A phenylalanine on a strand of the target, a halobacterial output domain-containing protein from Haloprofundus, is touched by both parts of this minibinder's contact surface. The binder's second strand pairs with that target strand, while its first helix lies against the target's neighbouring helices.

Target sequence: MTERTDDGIDSLGYRITEESYRTFPIAGDPVSEVVIRAVARAVDRDPLELDQLYGTVDPDALDDLFTDRPSKPAVDGQFVFLFNGCEVVISPDAVAVRPLDG

Starting design, 76 residues: SSYLRGFSLKDHAIEGYEIVEVDISLRDKKGNESKFVFTADSFEENFESVSKVISHQKEMYGGPELTIRLKYLPIN

Folding the sequences together gives this model.
Amino acid sequence: MTERTDDGIDSLGYRITEESYRTFPIAGDPVSEVVIRAVARAVDRDPLELDQLYGTVDPDALDDLFTDRPSKPAVDGQFVFLFNGCEVVISPDAVAVRPLDG
Amino acid sequence: SSYLRGFSLKDHAIEGYEIVEVDISLRDKKGNESKFVFTADSFEENFESVSKVISHQKEMYGGPELTIRLKYLPIN
């Protein structure tokens, strides 16, 4: 009856497999900063050359959800979106990025 | 202007079952898709922030299509 077997990242309905994902740990940084850094690295550009994150997602709301803090742990969930030609997957511990059209 | 205004997991309760996950998909008019998957507890604890992320997507993409799917497990 249960989906039973997968309560971690897989049970949340998204799996990073043999696609060309690069994974960047959040490690206590604001997740919005990790997303920008990860995407800049994935497309080999200066972070200042990217389209602004605010034009895609609310970075303050993203940080509130996914940044682990002493007063509030990061949410147990995932968010997948497109940003600067990349598919971005945010999970509690990491940001995974895959350039599209490649 | 929030897509989630008035939404409550309690309105979707099924006797003998608990909601364990909330899967939210947003599809814009160009076919781009954004996806959220949360445990039900995390969704409820973070409802305001989730609503803000979804509302921002609506503003940026011109009213994307919203689909909410719920995962149920039996209560033992």

That phenylalanine is the target's Phe79, met by binder Phe36 and Val53. All structures and binding outcomes in this ranked series of mutants are computed, not measured.

## Arginine at 35

Problem: Is predicted binding gained or reduced with arginine in place of Lys35, on the binder's second strand?

Solution: Gained. The backbone hydrogen bond with target Val80 stays, and arginine adds a salt bridge to target Asp7, probably helped by its long reach and broad charged tip. Binder Glu21 also meets target Ile9. This mutant becomes the running best.

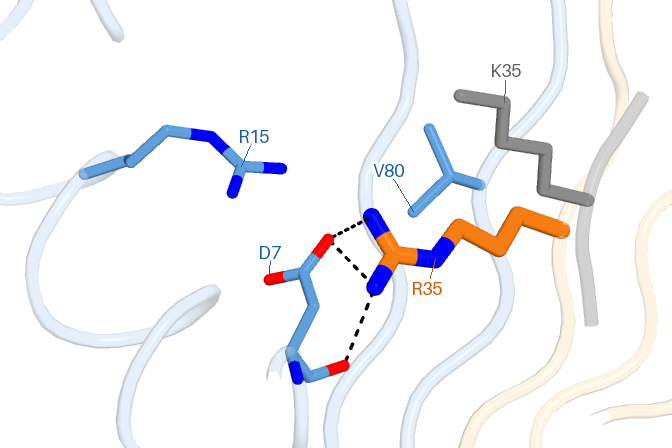
Arginine (orange) in place of Lys35 (gray), with target Asp7, Arg15 and Val80 (blue). The close-ups each come from a single predicted structure, whose polar contacts are dashed; the text follows the consensus of the predictions, so the two can differ.

## Methionine at 38

Problem: Would methionine in place of Phe38, on the same strand, be preferred over the running best?

Solution: Yes, it is predicted to bind far better. Phenylalanine touches target Val75 and Gly77, whereas methionine keeps only Val75. Binder Phe36 now reaches target Leu65, Phe66 and Gln78, although binder Glu21 and Val37 leave target Ile9. Replacing a rigid ring with a flexible chain may let Phe36 settle more deeply. The change is kept.

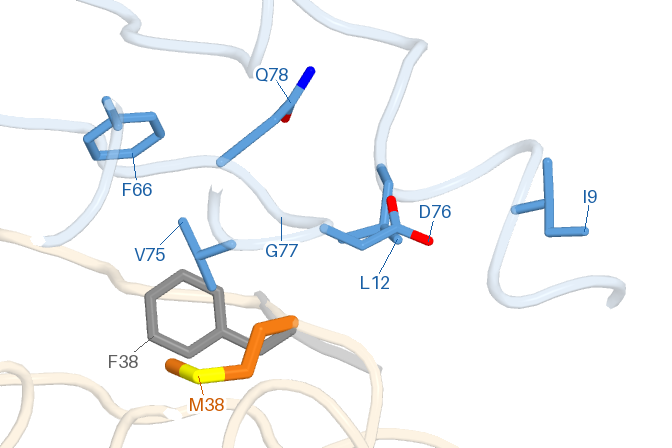
Methionine in place of Phe38, with target Phe66, Val75, Gly77 and Gln78.

## Valine at 33

Problem: With valine in place of Glu33, earlier in that strand, would you expect a stronger or weaker binder?

Solution: Neither; the prediction is comparable to before. Glutamate grazes target Val80, and valine only brushes Val80, Phe81 and Leu82, probably burying too little surface to matter. Binder Arg35 picks up target Leu12, but the running best stands.

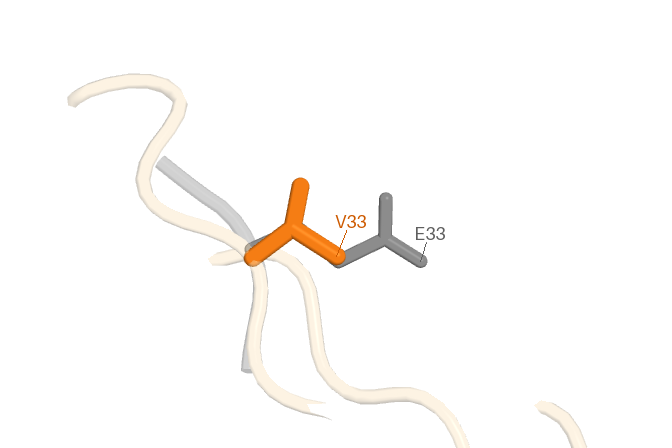
Valine in place of Glu33, with no target residue near enough to draw.

## Aspartate at 45

Problem: Is aspartate in place of Glu45, in the binder's first helix, harmful or helpful to the modelled complex?

Solution: Neither; it is roughly neutral. Glutamate has no lasting contact with the target, and the shorter acid, with the same charge, only skims target Lys72. Glu45 stays.

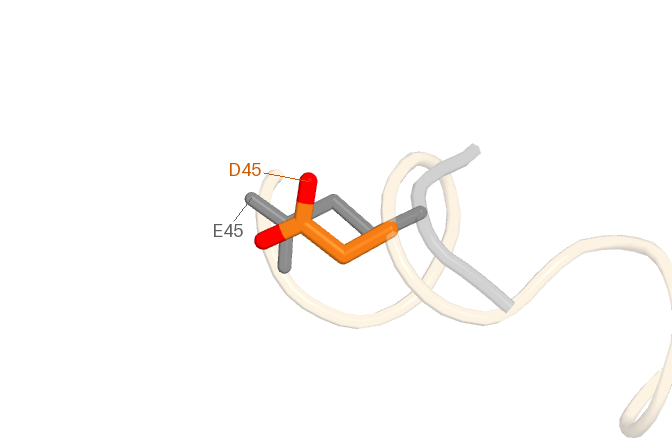
Aspartate in place of Glu45, with no target residue close enough to show.

## Tyrosine at 39

Problem: Does tyrosine in place of Thr39, on the binder's second strand, reduce predicted affinity?

Solution: No, it leaves it about as it is. Both residues rest against target Asp76 and share a backbone hydrogen bond with it. Tyrosine also reaches target Ile9, as do binder Glu21 and Val37, but contact with that loop seems to add little. Thr39 is retained.

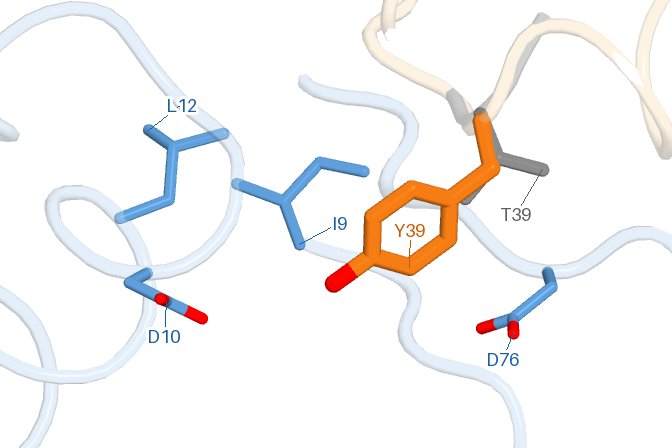
Tyrosine in place of Thr39, with target Ile9, Asp10, Leu12 and Asp76.

## Asparagine at 42

Problem: Is predicted binding enhanced by asparagine in place of Ser42, in the binder's first helix?

Solution: No, it is diminished. Serine nestles against target Val75 and Asp76 and hydrogen-bonds to the Asp76 backbone. Asparagine keeps the bond and the Val75 contact but no longer packs against Asp76, and binder Met38 loses Val75. The larger amide may crowd this spot, and it is not kept.

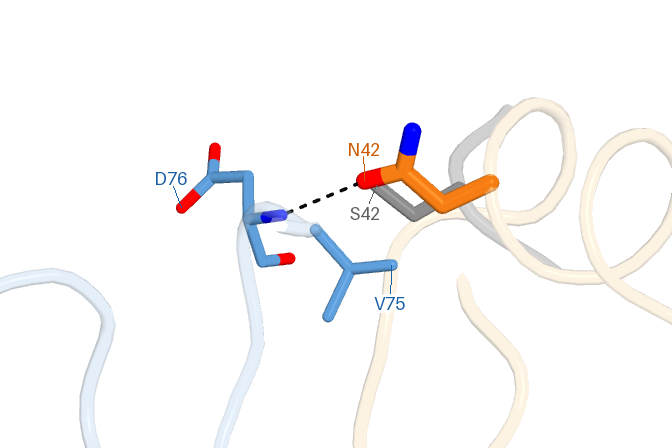
Asparagine in place of Ser42, with target Val75 and Asp76.

## Glutamate at 73

Problem: Would glutamate in place of Leu73, on the binder's third strand, be preferred for engaging the target?

Solution: No; neither version is predicted to bind better. Neither side chain holds the target steadily. Binder Arg35, Val37 and Met60 gain contacts with target Leu12, Ile9 and Thr56, respectively, without evident benefit. The running best is unchanged.

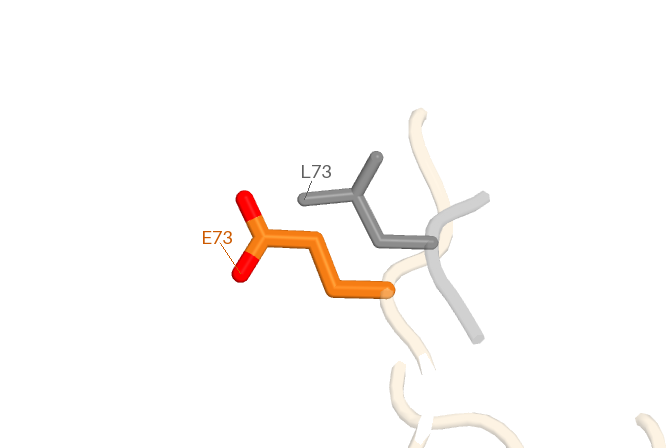
Glutamate in place of Leu73, with no target residue within drawing range.

## Tyrosine at 46

Problem: With tyrosine in place of Asn46, in the binder's first helix, would you expect a stronger or weaker binder?

Solution: Neither; it is computed to be comparable. Asparagine leans on target Leu65 and hydrogen-bonds to Lys72. Tyrosine spreads over target Asp64, Leu65, Lys72 and Val75 and bonds to the Pro73 backbone instead. This looks like an even trade, and Asn46 remains.

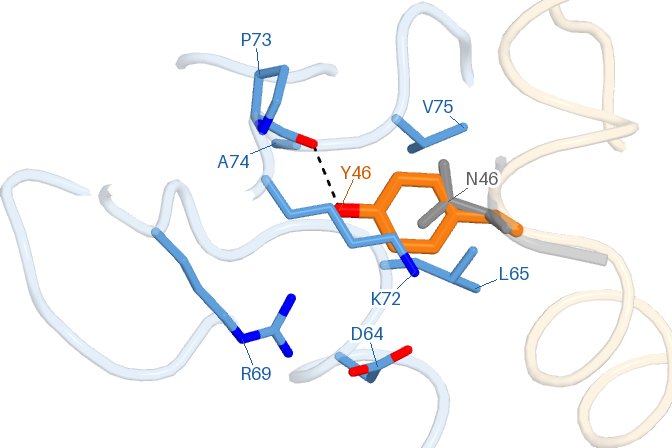
Tyrosine in place of Asn46, with target Asp64, Leu65, Lys72, Pro73 and Val75.

## Serine at 10

Problem: Is serine in place of Lys10, in a binder loop, harmful or helpful to the complex?

Solution: Neither; the predicted effect is roughly neutral. Neither residue makes a persistent contact with the target, so the lost positive charge probably matters little. The change is set aside.

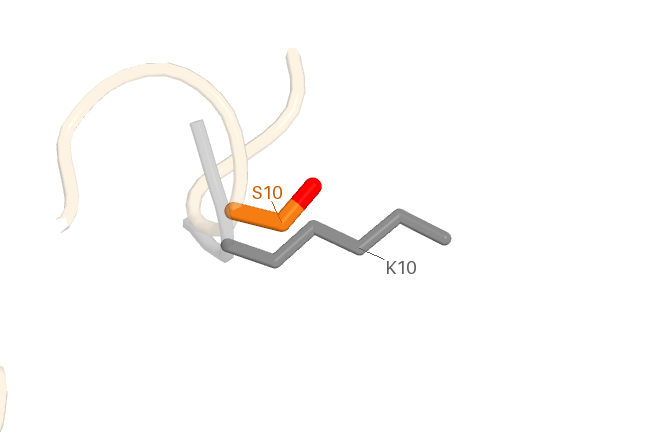
Serine in place of Lys10, with no target residue near enough to appear.

## Lysine at 69

Problem: Does lysine in place of Arg69, on the binder's third strand, reduce computed affinity?

Solution: No, it stays about level. The positive charge is preserved, and neither side chain has a stable partner on the target. Arg69 stays.

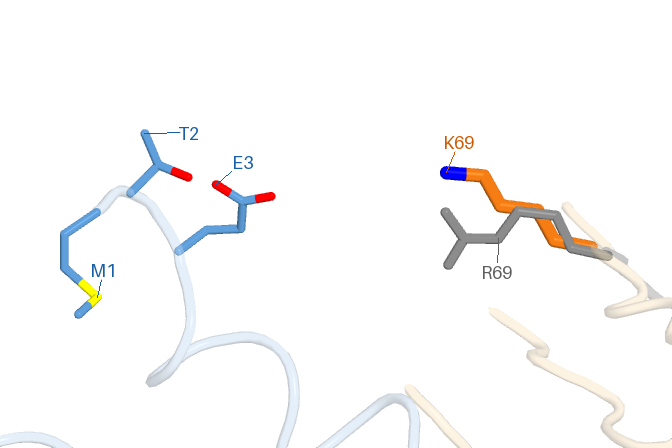
Lysine in place of Arg69, with target Met1, Thr2 and Glu3.

## Phenylalanine at 67

Problem: Is modelled binding enhanced by phenylalanine in place of Thr67, also on the binder's third strand?

Solution: No, it is essentially unaltered. A large hydrophobic ring generally needs a surface to cover, and this one, like threonine, finds no steady hold on the target. Binder Val37 touches target Ile9 again, but the running best stands.

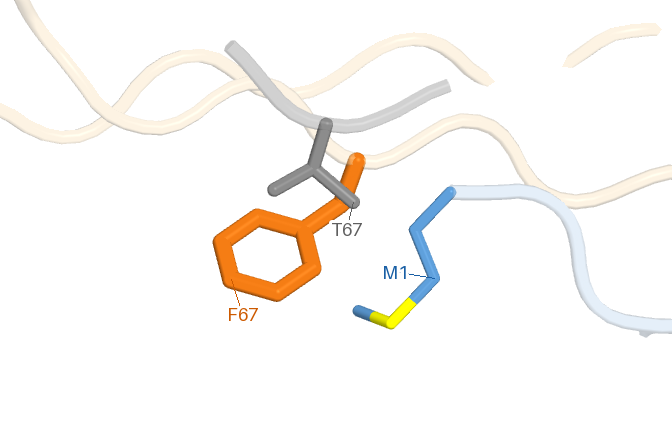
Phenylalanine in place of Thr67, with target Met1.

## Valine at 56

Problem: Is predicted binding gained or reduced with valine in place of His56, in the binder's first helix?

Solution: Neither; it is about the same. Histidine lies against target Tyr54, Val57 and Asp58 and hydrogen-bonds to the Tyr54 backbone. Valine gives up Tyr54 entirely, while binder Ser49 and Lys52 gain contact with target Ala61, which may offset the loss. His56 is retained.

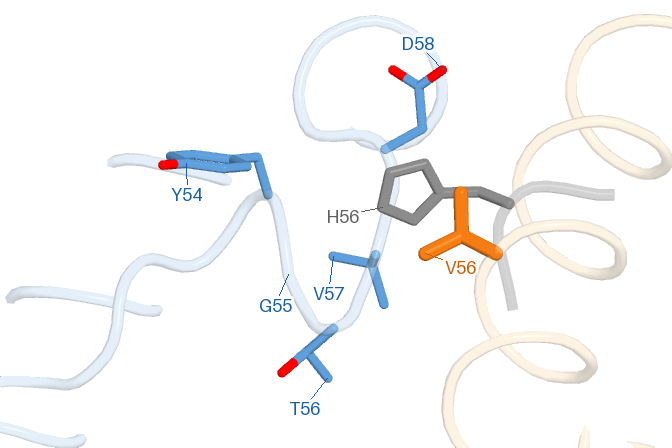
Valine in place of His56, with target Tyr54, Val57 and Asp58.

## Threonine at 49

Problem: Would threonine in place of Ser49, in the same helix, be preferred over the running best?

Solution: No; they are expected to bind about equally. Both hydrogen-bond to target Asp64 and touch Leu65. Threonine, with its extra methyl group, adds packing against target Ala61 and Asp64, but the shared hydroxyl may already do the useful work. Ser49 remains.

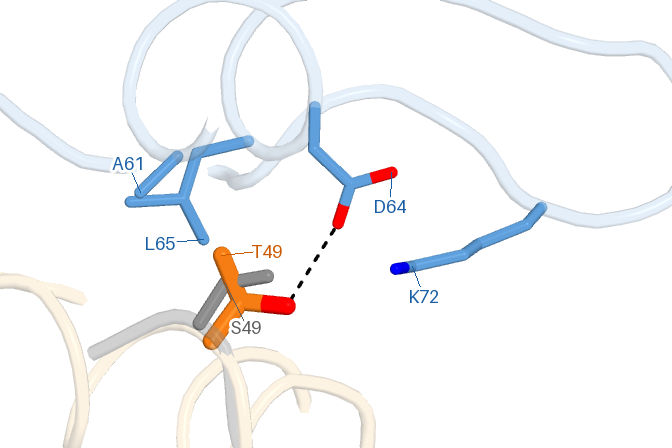
Threonine in place of Ser49, with target Ala61, Asp64, Leu65 and Lys72.

## Lysine at 42

Problem: With lysine in place of Ser42, in the binder's first helix, would you call the result a stronger or weaker binder?

Solution: Weaker, by prediction. Lysine still touches target Val75 and Asp76, but it bonds to the backbone of Ala74 instead of Asp76. Binder Thr39 loses its backbone bond with target Asp76, and binder Asn46 its bond to target Lys72. As with asparagine, a larger side chain seems to disturb its neighbours. Serine stays.

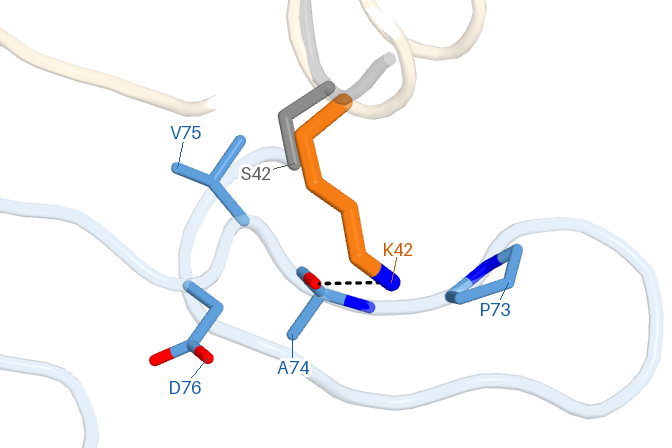
Lysine in place of Ser42, with target Pro73, Ala74, Val75 and Asp76.

## Isoleucine at 46

Problem: Is isoleucine in place of Asn46, one helical turn further on, harmful or helpful to the modelled complex?

Solution: Harmful. Isoleucine touches target Lys72 and Val75, but loses Leu65 and the hydrogen bond to Lys72. Binder Phe36 also leaves target Phe66, and new contacts with target Gly8 and Ile9 do not compensate. Asparagine and tyrosine each combine Leu65 contact with a hydrogen bond, suggesting that one or both features matter. The change is dropped.

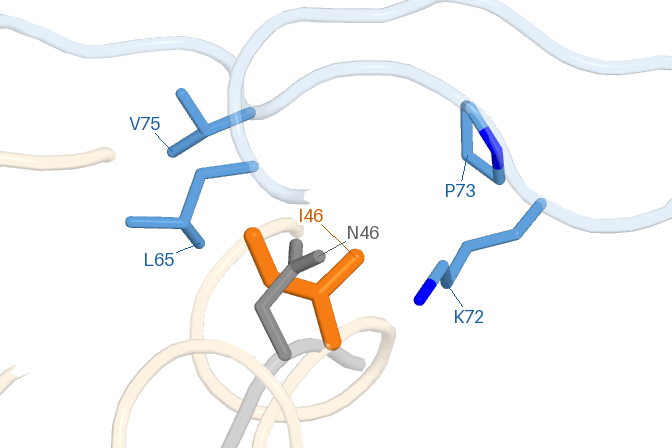
Isoleucine in place of Asn46, with target Leu65, Lys72, Pro73 and Val75.

## Isoleucine at 58

Problem: Does isoleucine in place of Lys58, late in the binder's first helix, reduce predicted affinity?

Solution: No, it raises it. Neither residue engages the target consistently, so direct contacts do not explain the result. The adjacent binder Gln57 now rests on target Val57, which may reflect a small adjustment of the helix. This mutant becomes the running best.

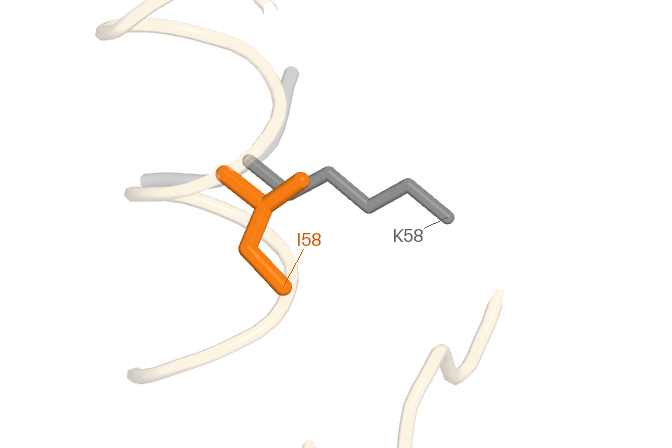
Isoleucine in place of Lys58, with no target residue close enough to draw.

## Tyrosine at 38

Problem: Is predicted binding enhanced by tyrosine in place of Met38, on the binder's second strand?

Solution: No, it is greatly diminished. Tyrosine touches target Val75 and Gly77, as phenylalanine does, and the binder shifts on the target. Binder Phe36 loses target Leu65 and Phe66, and binder Ser34 loses target Phe81, though binder Asn32 gains target Leu82. Both aromatic residues tried here seem to keep Phe36 from seating fully. Met38 stays.

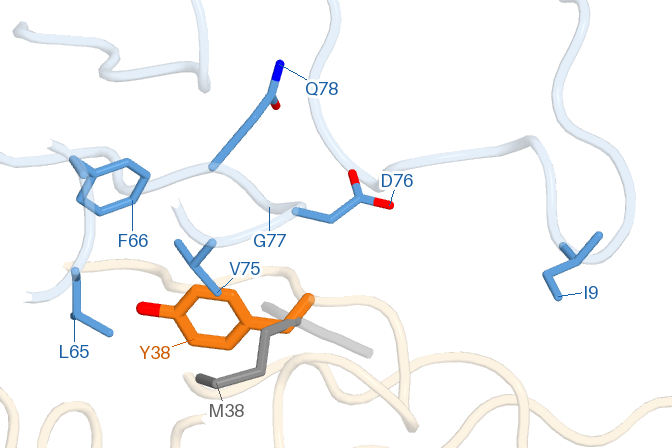
Tyrosine in place of Met38, with target Leu65, Phe66, Val75 and Gly77.

## Alanine at 37

Problem: Is computed binding gained or reduced with alanine in place of Val37, on the same strand?

Solution: Neither; it is essentially unchanged. Alanine loses target Ile9 but keeps target Leu12 and the backbone hydrogen bond with Gln78, which needs no long side chain. Once more, Ile9 seems dispensable. Val37 is retained.

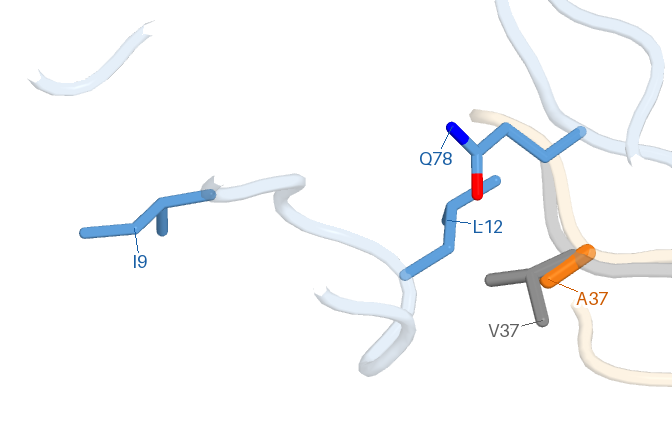
Alanine in place of Val37, with target Ile9, Leu12 and Gln78.

## What the target wants

The best design overall has arginine in place of Lys35, methionine in place of Phe38 and isoleucine in place of Lys58, and is predicted to bind far better than the start.

Final sequence: SSYLRGFSLKDHAIEGYEIVEVDISLRDKKGNESRFVMTADSFEENFESVSKVISHQIEMYGGPELTIRLKYLPIN

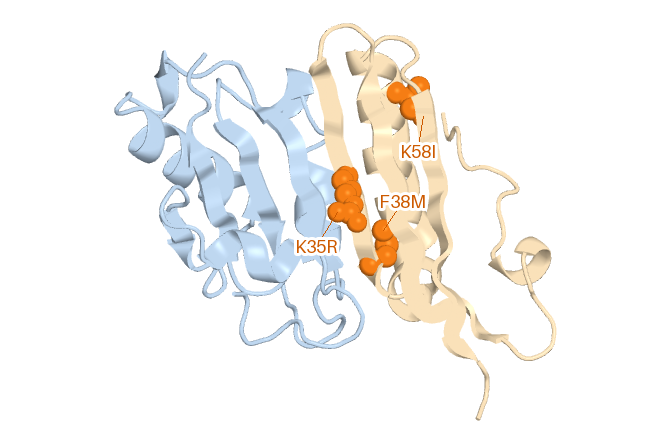
The final complex, with the target pale blue, the binder pale orange and the side chains that differ from the start as orange spheres.

The predictions favor a binder strand whose backbone at positions 35, 37 and 39 pairs with target Val80, Gln78 and Asp76. On that strand they favor arginine at 35, although its salt bridge to target Asp7 is not a steady feature of the final complex. Flexible methionine suits 38, apparently letting binder Phe36 lie against target Leu65, Phe66 and Gln78 as well as Phe79.

Along the binder's helix, they favor small serine at 42, bonded to the backbone of target Asp76, and a residue at 46 that both touches target Leu65 and makes a hydrogen bond. Serine or threonine at 49 serves target Asp64, binder Val53 covers target Ala61 and Phe79, and position 56 accepts histidine or valine. Isoleucine is preferred to lysine at 58, seemingly for indirect reasons.

The predictions give little reward for extra contact with target Ile9, and they argue against aromatic rings at 38, larger side chains at 42 and isoleucine at 46.